# Variants of a minibinder against phosphoribosyl-AMP cyclohydrolase

A phenylalanine in a loop of the target, phosphoribosyl-AMP cyclohydrolase from Gammaproteobacteria, lay against a cluster of aromatic side chains from the second and third helices of a 94-residue minibinder. All structures and binding outcomes here were computed predictions, and none was measured experimentally.

Target sequence: MTNQNAQYPVPTGTHHFTPRELDFDKMGGLAPFVLQHAYTHEVLMVGFLNQQAWEASCKTGILTLYRRTLNRVWVMGEDDGQFVAICRVKVDCDNDTVLFETTADFPICGHGFKSCFYTELPVPVDH

Starting binder: PSPDEIESEILVRALQEAENIFRAQAAELAKYPRYKHLANNFERDANVVKTFLDYIEKKKSEGKPAALQNVRYFYNTAVYLLGRGKGDLEAISQ

Co-folded model of the target and the binder:
């Protein structure tokens, strides 16, 4: 314990924002996650967790997501060794969205891009 | 052995050492209830490295050794996690 200032909350230990449970109710048993690169802070993909995938991700440190098209939990990399290691986990202020950080250096998107967000659209200019 | 096989074996040894470091840190911190959260983080990092090593061993046993680029990624990730762990330990020592 290195912070003795009672005026502000202690960032660790006393700030145990340990979500007892993610809020899966808003999305029918799912919670979205954002995957961001640990060094560049680039958003790499967005996906979904159910309770089982969330618990597996936290326990193993390997991104485990819910694949809606397959209706099952999926461990990223189990087939080809392209495991997405979770280097940091953050949960948003209302416990319904997760931010994962990774050092993955392989293409996350199947088109050979590191990020699934590789198409930029113009932003309209207001006059 | 090829240069790729030599590099891969060196990196595997580094991964084994990283796992040992993470598990030792987890075990030491687990002695102190106030550090249980951090001990759990080191255990998770050890499990990540174990997953990498298990994949490498599985591919070797199948006669299809893991690609060097996968082993390099595993190593770079372990190095990142070791750096995070060092920072975490320094933070609690102050």
């Amino acid at each position: 314990m290195t912070n003795q200032n009672a005026q502000y909350p202690v960032p660790t230990g006393t700030h145990h924002f340990t979500p007892r449970e993610l809020d899966f109710d808003k999305m029918g048993g799912l919670a979205p996650f954002v995957l961001q690169h640990a060094y560049t802070h680039e958003v790499l993909m967005v996906g979904f967790l159910n309770q089982q995938a969330w618990e597996a991700s936290c326990k193993t440190g390997i991104l485990t997501l819910y694949r809606r098209t397959l209706n099952r939990v999926w461990v990223m990399g189990e087939d080809d060794g392209q495991f997405v290691a979770i280097c940091r986990v953050k949960v948003d202020c209302d416990n319904d969205t997760v931010l994962f950080e990774t050092t993955a250096d392989f293409p996350i998107c199947g088109h050979g891009f590191k990020s699934c967000f590789y198409t930029e659209l113009p932003v309209p200019v207001d006059h | 052995p090829s240069p790729d096989e030599i590099e891969s074996e060196i990196l595997v040894r580094a991964l084994q050492e990283a796992e040992n470091i993470f598990r030792a840190q987890a075990a030491e911190l687990a002695k102190y209830p106030r550090y249980k959260h951090l001990a759990n983080n080191f255990e998770r990092d050890a499990n990540v490295v174990k997953t990498f090593l298990d994949y490498i061993e599985k591919k070797k046993s199948e006669g299809k050794p893991a690609a060097l680029q996968n082993v390099r990624y595993f190593y770079n990730t372990a190095v990142y996690l070791l750096g995070r762990g060092k920072g975490d330990l320094e933070a609690i020592s102050q």

Each variant was made by mutating the incumbent, the best binder up to that point, and was compared with it.

## 1. Valine 48 to threonine

Our model estimated that mutating valine 48 to threonine left binding essentially unchanged. In helix 2, Val48 had rested against target Gly61 and Ile62, whereas threonine hydrogen-bonded to the backbone of target Thr60. Polar contacts may have offset the lost packing. The starting design remained the incumbent.

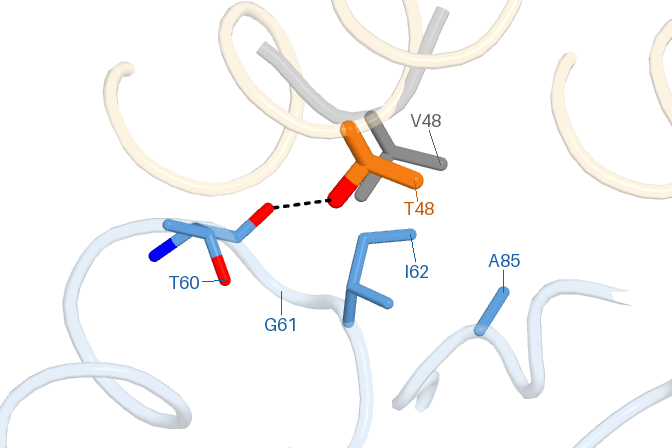
Valine 48 (gray) to threonine (orange), with target Thr60, Gly61 and Ile62 in blue. Only one of the repeated predictions is pictured each time, with dashes for its possible hydrogen bonds; some don't hold up in repeat predictions, and the text doesn't count them.

## 2. Threonine 77 to methionine

Owing to the mutation of threonine 77 to methionine, the predicted complex weakened greatly. Thr77, in helix 3, had hydrogen-bonded to target Thr103, and the variant could not be placed reliably. Methionine lacks the hydroxyl and was probably too long for the space.

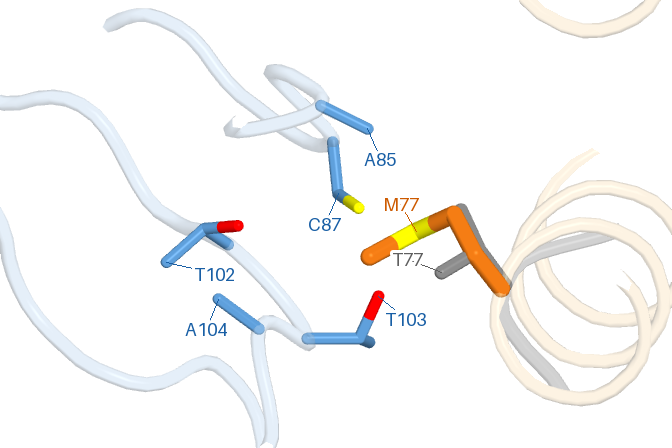
Threonine 77 to methionine, overlaid on the incumbent's pose near target Ala85, Cys87 and Thr103.

## 3. Lysine 36 to glutamate

Lysine 36 to glutamate on the binder raised predicted binding above the incumbent's. Neither residue at this helix 2 position touched the target consistently, so direct contacts did not explain the gain. Elsewhere, binder Arg44 and Arg84 gained packing against target Cys58 and Arg88, respectively. Glu36 was carried forward.

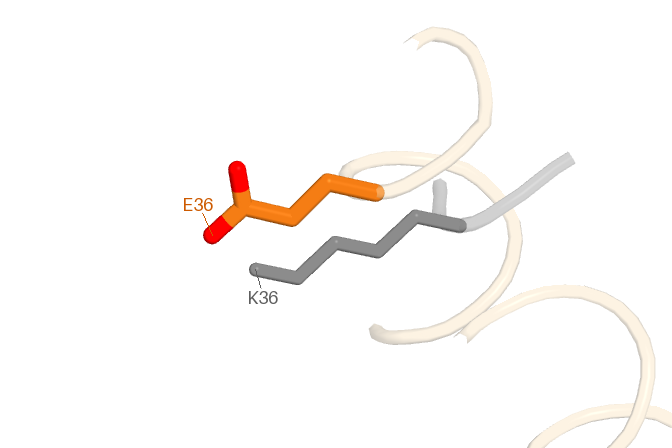
Lysine 36 to glutamate, with no target residue near enough to draw.

## 4. Phenylalanine 74 to tyrosine

With phenylalanine 74 changed to tyrosine, the binder was predicted to outperform the incumbent by a wide margin. This helix 3 ring stayed against target Phe83 and added a hydrogen bond to the backbone of target Gly81. The hydroxyl plausibly secured the loop without sacrificing aromatic packing. The contacts gained in variant 3 disappeared, while binder Arg44 met target Phe17. Tyr74 was retained.

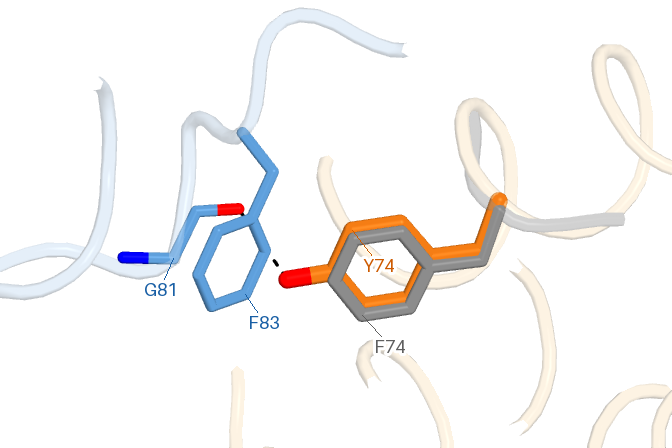
Phenylalanine 74 to tyrosine, beside target Gly81 and Phe83.

## 5. Valine 12 to threonine

Our model estimated that valine 12 to threonine made little difference to binding. Neither side chain at this helix 1 position made lasting contact with the target, and valine was kept.

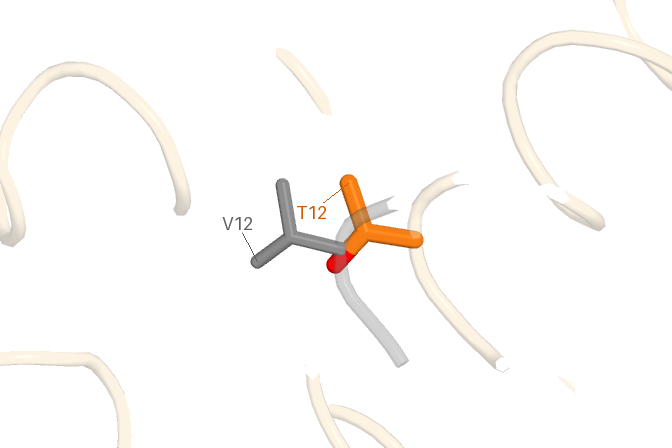
Valine 12 to threonine, with no target residue within drawing range.

## 6. Tyrosine 73 to arginine

On mutation of tyrosine 73 to arginine, the modelled complex weakened. From helix 3, tyrosine had hydrogen-bonded to the target backbone at Phe83 and Ala85 and lain against Phe83 and the stretch from Thr103 to Phe106. Arginine formed a salt bridge with target Asp105 but kept only the Phe106 packing. The binder shifted, and its Thr77 lost the bond to target Thr103. The charge pair apparently could not replace a well-fitted ring.

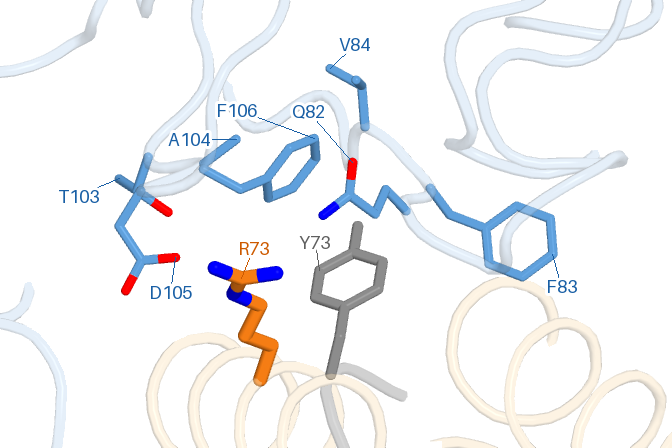
Tyrosine 73 to arginine, among target Phe83, Asp105 and Phe106.

## 7. Asparagine 20 to lysine, histidine 37 to tryptophan, arginine 84 to lysine

Asparagine 20 to lysine, histidine 37 to tryptophan and arginine 84 to lysine together moved predicted binding up. Position 20, in helix 1, had no steady target contact before or after. In helix 2, Trp37 kept histidine's contact with target His16 but not Thr18. In helix 3, Lys84 gave up hydrogen bonds to target Thr14 and the Cys87 backbone, and packed against target Arg88, still a nearby like charge. No single mutation could be credited, and all three were carried forward.

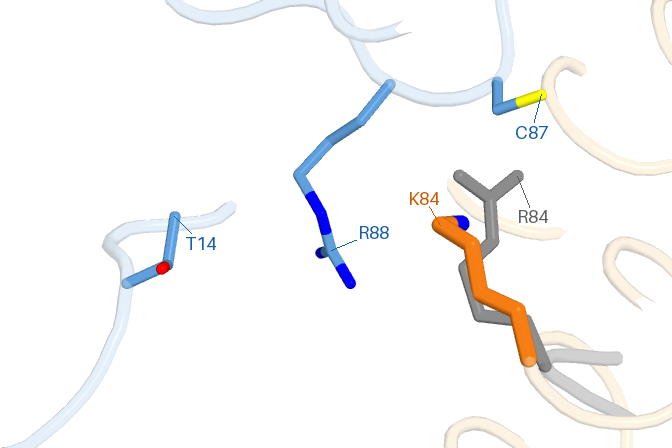
Arginine 84 to lysine, near target Thr14, Cys87 and Arg88.

## 8. Valine 48 to tyrosine

With valine 48 changed to tyrosine, the binder fell far below the incumbent in predicted binding. No dependable bound arrangement emerged. Valine had fitted against target Gly61 and Ile62, where the close approach of the loop probably left no room for a large ring.

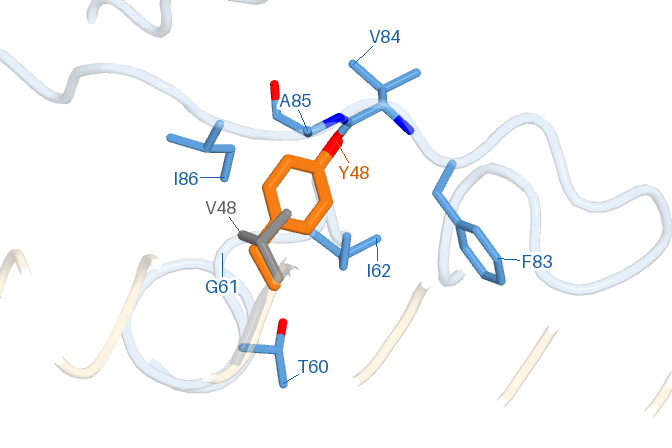
Valine 48 to tyrosine, superimposed on the incumbent's pose beside target Gly61, Ile62 and Phe83.

## 9. Arginine 44 to methionine, valine 48 to isoleucine, asparagine 70 to arginine

Our model estimated that arginine 44 to methionine, valine 48 to isoleucine and asparagine 70 to arginine jointly left binding about level. In helix 2, Met44 preserved packing against target Cys58 and Gly61, suggesting that this contact needed no charge, while Ile48 kept target Gly61 but lost Ile62. In helix 3, Arg70 retained the hydrogen bond to the target's Asp80 backbone and also reached Gly81 and Gln82. Gains and losses may have cancelled, and the incumbent stood.

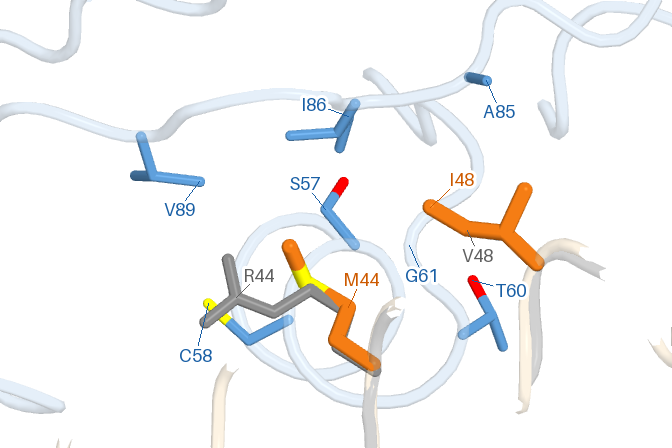
Arginine 44 to methionine and valine 48 to isoleucine, near target Cys58, Thr60 and Gly61.

## 10. Tyrosine 80 to phenylalanine

After mutation of tyrosine 80 to phenylalanine, the predicted complex held about as well as before. Either ring, projecting from helix 3, nestled against target Ala38, Tyr39, Cys87 and Thr103, so the hydroxyl appeared dispensable. The mutation was not adopted.

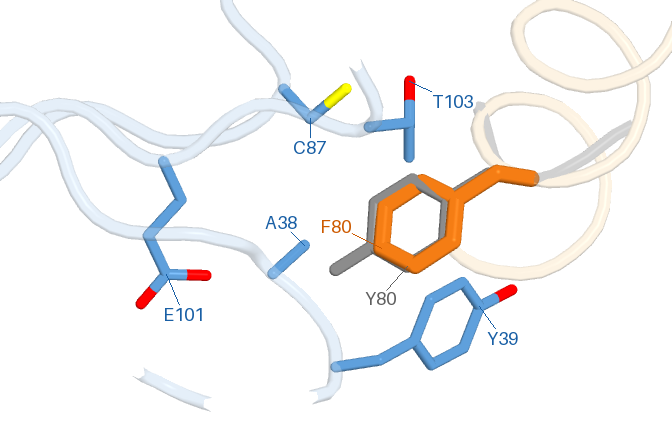
Tyrosine 80 to phenylalanine, with target Ala38, Tyr39, Cys87 and Thr103.

## 11. Glutamate 36 to tyrosine, tyrosine 55 to isoleucine, tyrosine 80 to phenylalanine

Glutamate 36 to tyrosine, tyrosine 55 to isoleucine and tyrosine 80 to phenylalanine sent predicted binding sharply down. Position 36 still lacked steady contacts, and position 80 kept its partners. In helix 2, however, Ile55 touched only target Phe83, losing tyrosine's packing and backbone hydrogen bonds at Asp80 and Gly81, and the binder shifted. Position 55 was the likeliest cause, although this mutation was not tested alone.

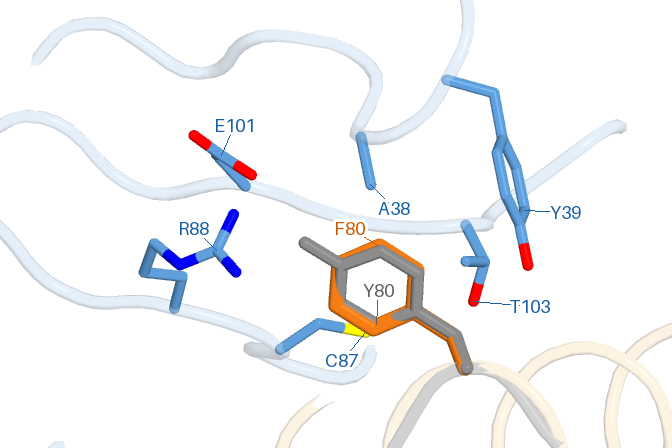
Tyrosine 80 to phenylalanine, with the incumbent laid onto the variant's pose near target Ala38, Tyr39 and Cys87.

## 12. Arginine 44 to lysine, valine 48 to isoleucine, tyrosine 74 to phenylalanine

With arginine 44 to lysine, valine 48 to isoleucine and tyrosine 74 to phenylalanine in place, the binder was predicted to trail the incumbent badly. Its placement was too uncertain to assign contacts. Removing the hydroxyl that bonded to target Gly81 probably contributed, given variant 4, but the other mutations may have disturbed packing at target Cys58, Gly61 and Ile62.

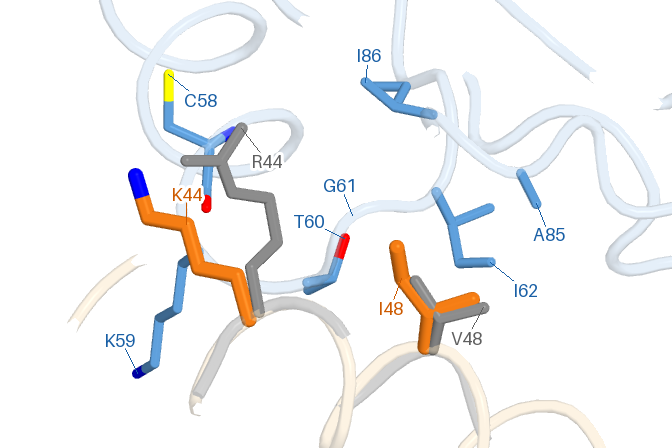
Arginine 44 to lysine and valine 48 to isoleucine, overlaid on the incumbent's pose near target Cys58, Gly61 and Ile62.

## 13. Leucine 81 to aspartate

Our model estimated that leucine 81 to aspartate severely diminished binding. Leu81, in helix 3, had covered target Cys87, and the variant found no convincing position. Burying a carboxylate against this largely nonpolar spot was probably costly.

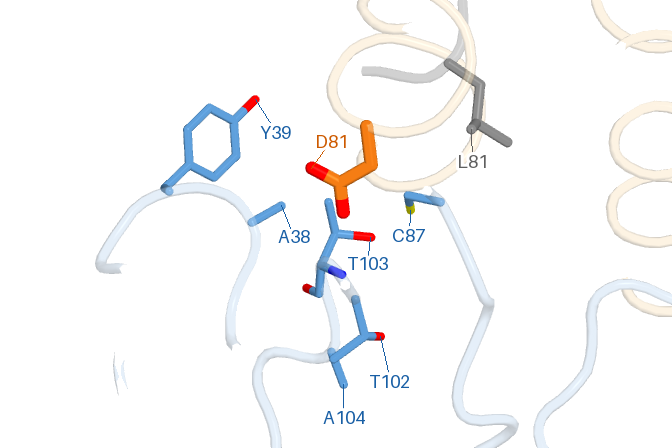
Leucine 81 to aspartate, superimposed on the incumbent's pose near target Tyr39, Cys87 and Thr103.

## 14. Tyrosine 55 to histidine

Owing to the mutation of tyrosine 55 to histidine, the computed complex weakened. Histidine still touched target Gly81 and Phe83 but lost the Asp80 packing and the hydrogen bonds to the Asp80 and Gly81 backbone. The shorter side chain presumably could not reach as far as tyrosine's hydroxyl.

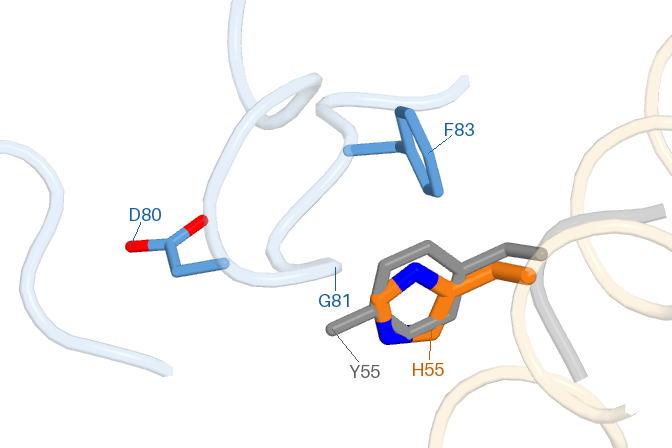
Tyrosine 55 to histidine, beside target Asp80, Gly81 and Phe83.

## 15. Asparagine 70 to histidine, tyrosine 74 to glutamine, leucine 81 to histidine

Asparagine 70 to histidine, tyrosine 74 to glutamine and leucine 81 to histidine put predicted binding far below the incumbent's. The original helix 3 residues had engaged target Asp80, Gly81, Phe83 and Cys87, whereas the variant yielded no trustworthy complex. Loss of aromatic and aliphatic packing was a plausible cause, but the individual effects could not be separated.

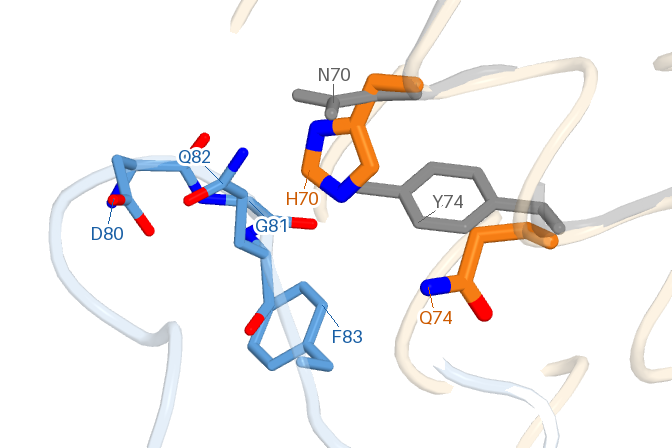
Asparagine 70 to histidine and tyrosine 74 to glutamine, overlaid on the incumbent's pose beside target Asp80, Gly81, Gln82 and Phe83.

## 16. Glutamate 36 to valine

With glutamate 36 changed to valine, the binder roughly matched the incumbent in predicted binding. Neither residue engaged the target steadily, and glutamate stayed. The gain in variant 3 may therefore have come more from removing lysine than from adding a negative charge.

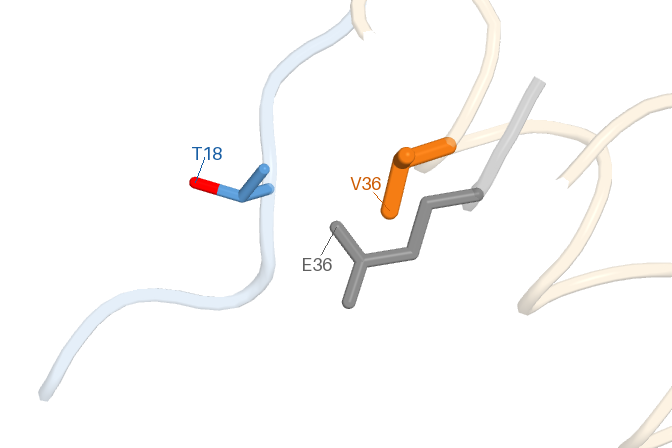
Glutamate 36 to valine, with target Thr18.

## 17. Asparagine 47 to glutamine

Our model estimated that asparagine 47 to glutamine scarcely altered binding. The longer amide in helix 2 stayed against target Thr60 but lost the hydrogen bond to the target's Lys59 backbone, which seemingly contributed little. Asparagine was kept.

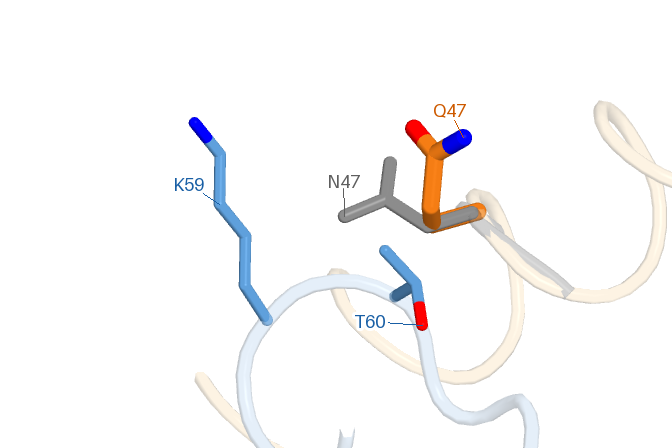
Asparagine 47 to glutamine, beside target Lys59 and Thr60.

## The final design and the target's preferences

Variant 7 was the best overall, with predicted binding far better than that of the start. It differed from the starting binder by Lys20, Glu36, Trp37, Tyr74 and Lys84.

Final binder: PSPDEIESEILVRALQEAEKIFRAQAAELAKYPRYEWLANNFERDANVVKTFLDYIEKKKSEGKPAALQNVRYYYNTAVYLLGKGKGDLEAISQ

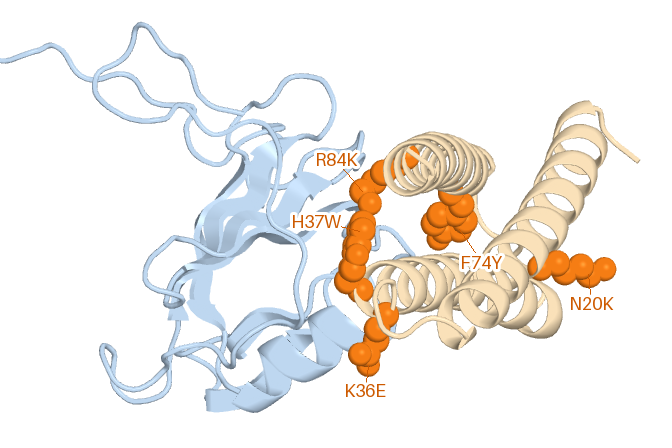
The final complex, with the target pale blue, the binder pale orange and side chains that differ from the start as orange spheres.

The predictions favored tyrosines at binder positions 55, 73 and 74, which packed around target Phe83 while hydrogen-bonding to the nearby target backbone. They also favored a compact residue at 48 against the target's Gly61 loop, threonine at 77 facing target Thr103, and nonpolar leucine at 81 over target Cys87. Either tyrosine or phenylalanine served at binder position 80, and positions 12 and 47 accepted conservative changes. At 36, glutamate or valine was preferred to lysine, for reasons the contacts did not reveal.

The predictions disfavored a large ring at 48, a long side chain at 77, a negative charge at 81, and replacements for the tyrosines around target Phe83 that gave up their backbone hydrogen bonds, even in exchange for a salt bridge.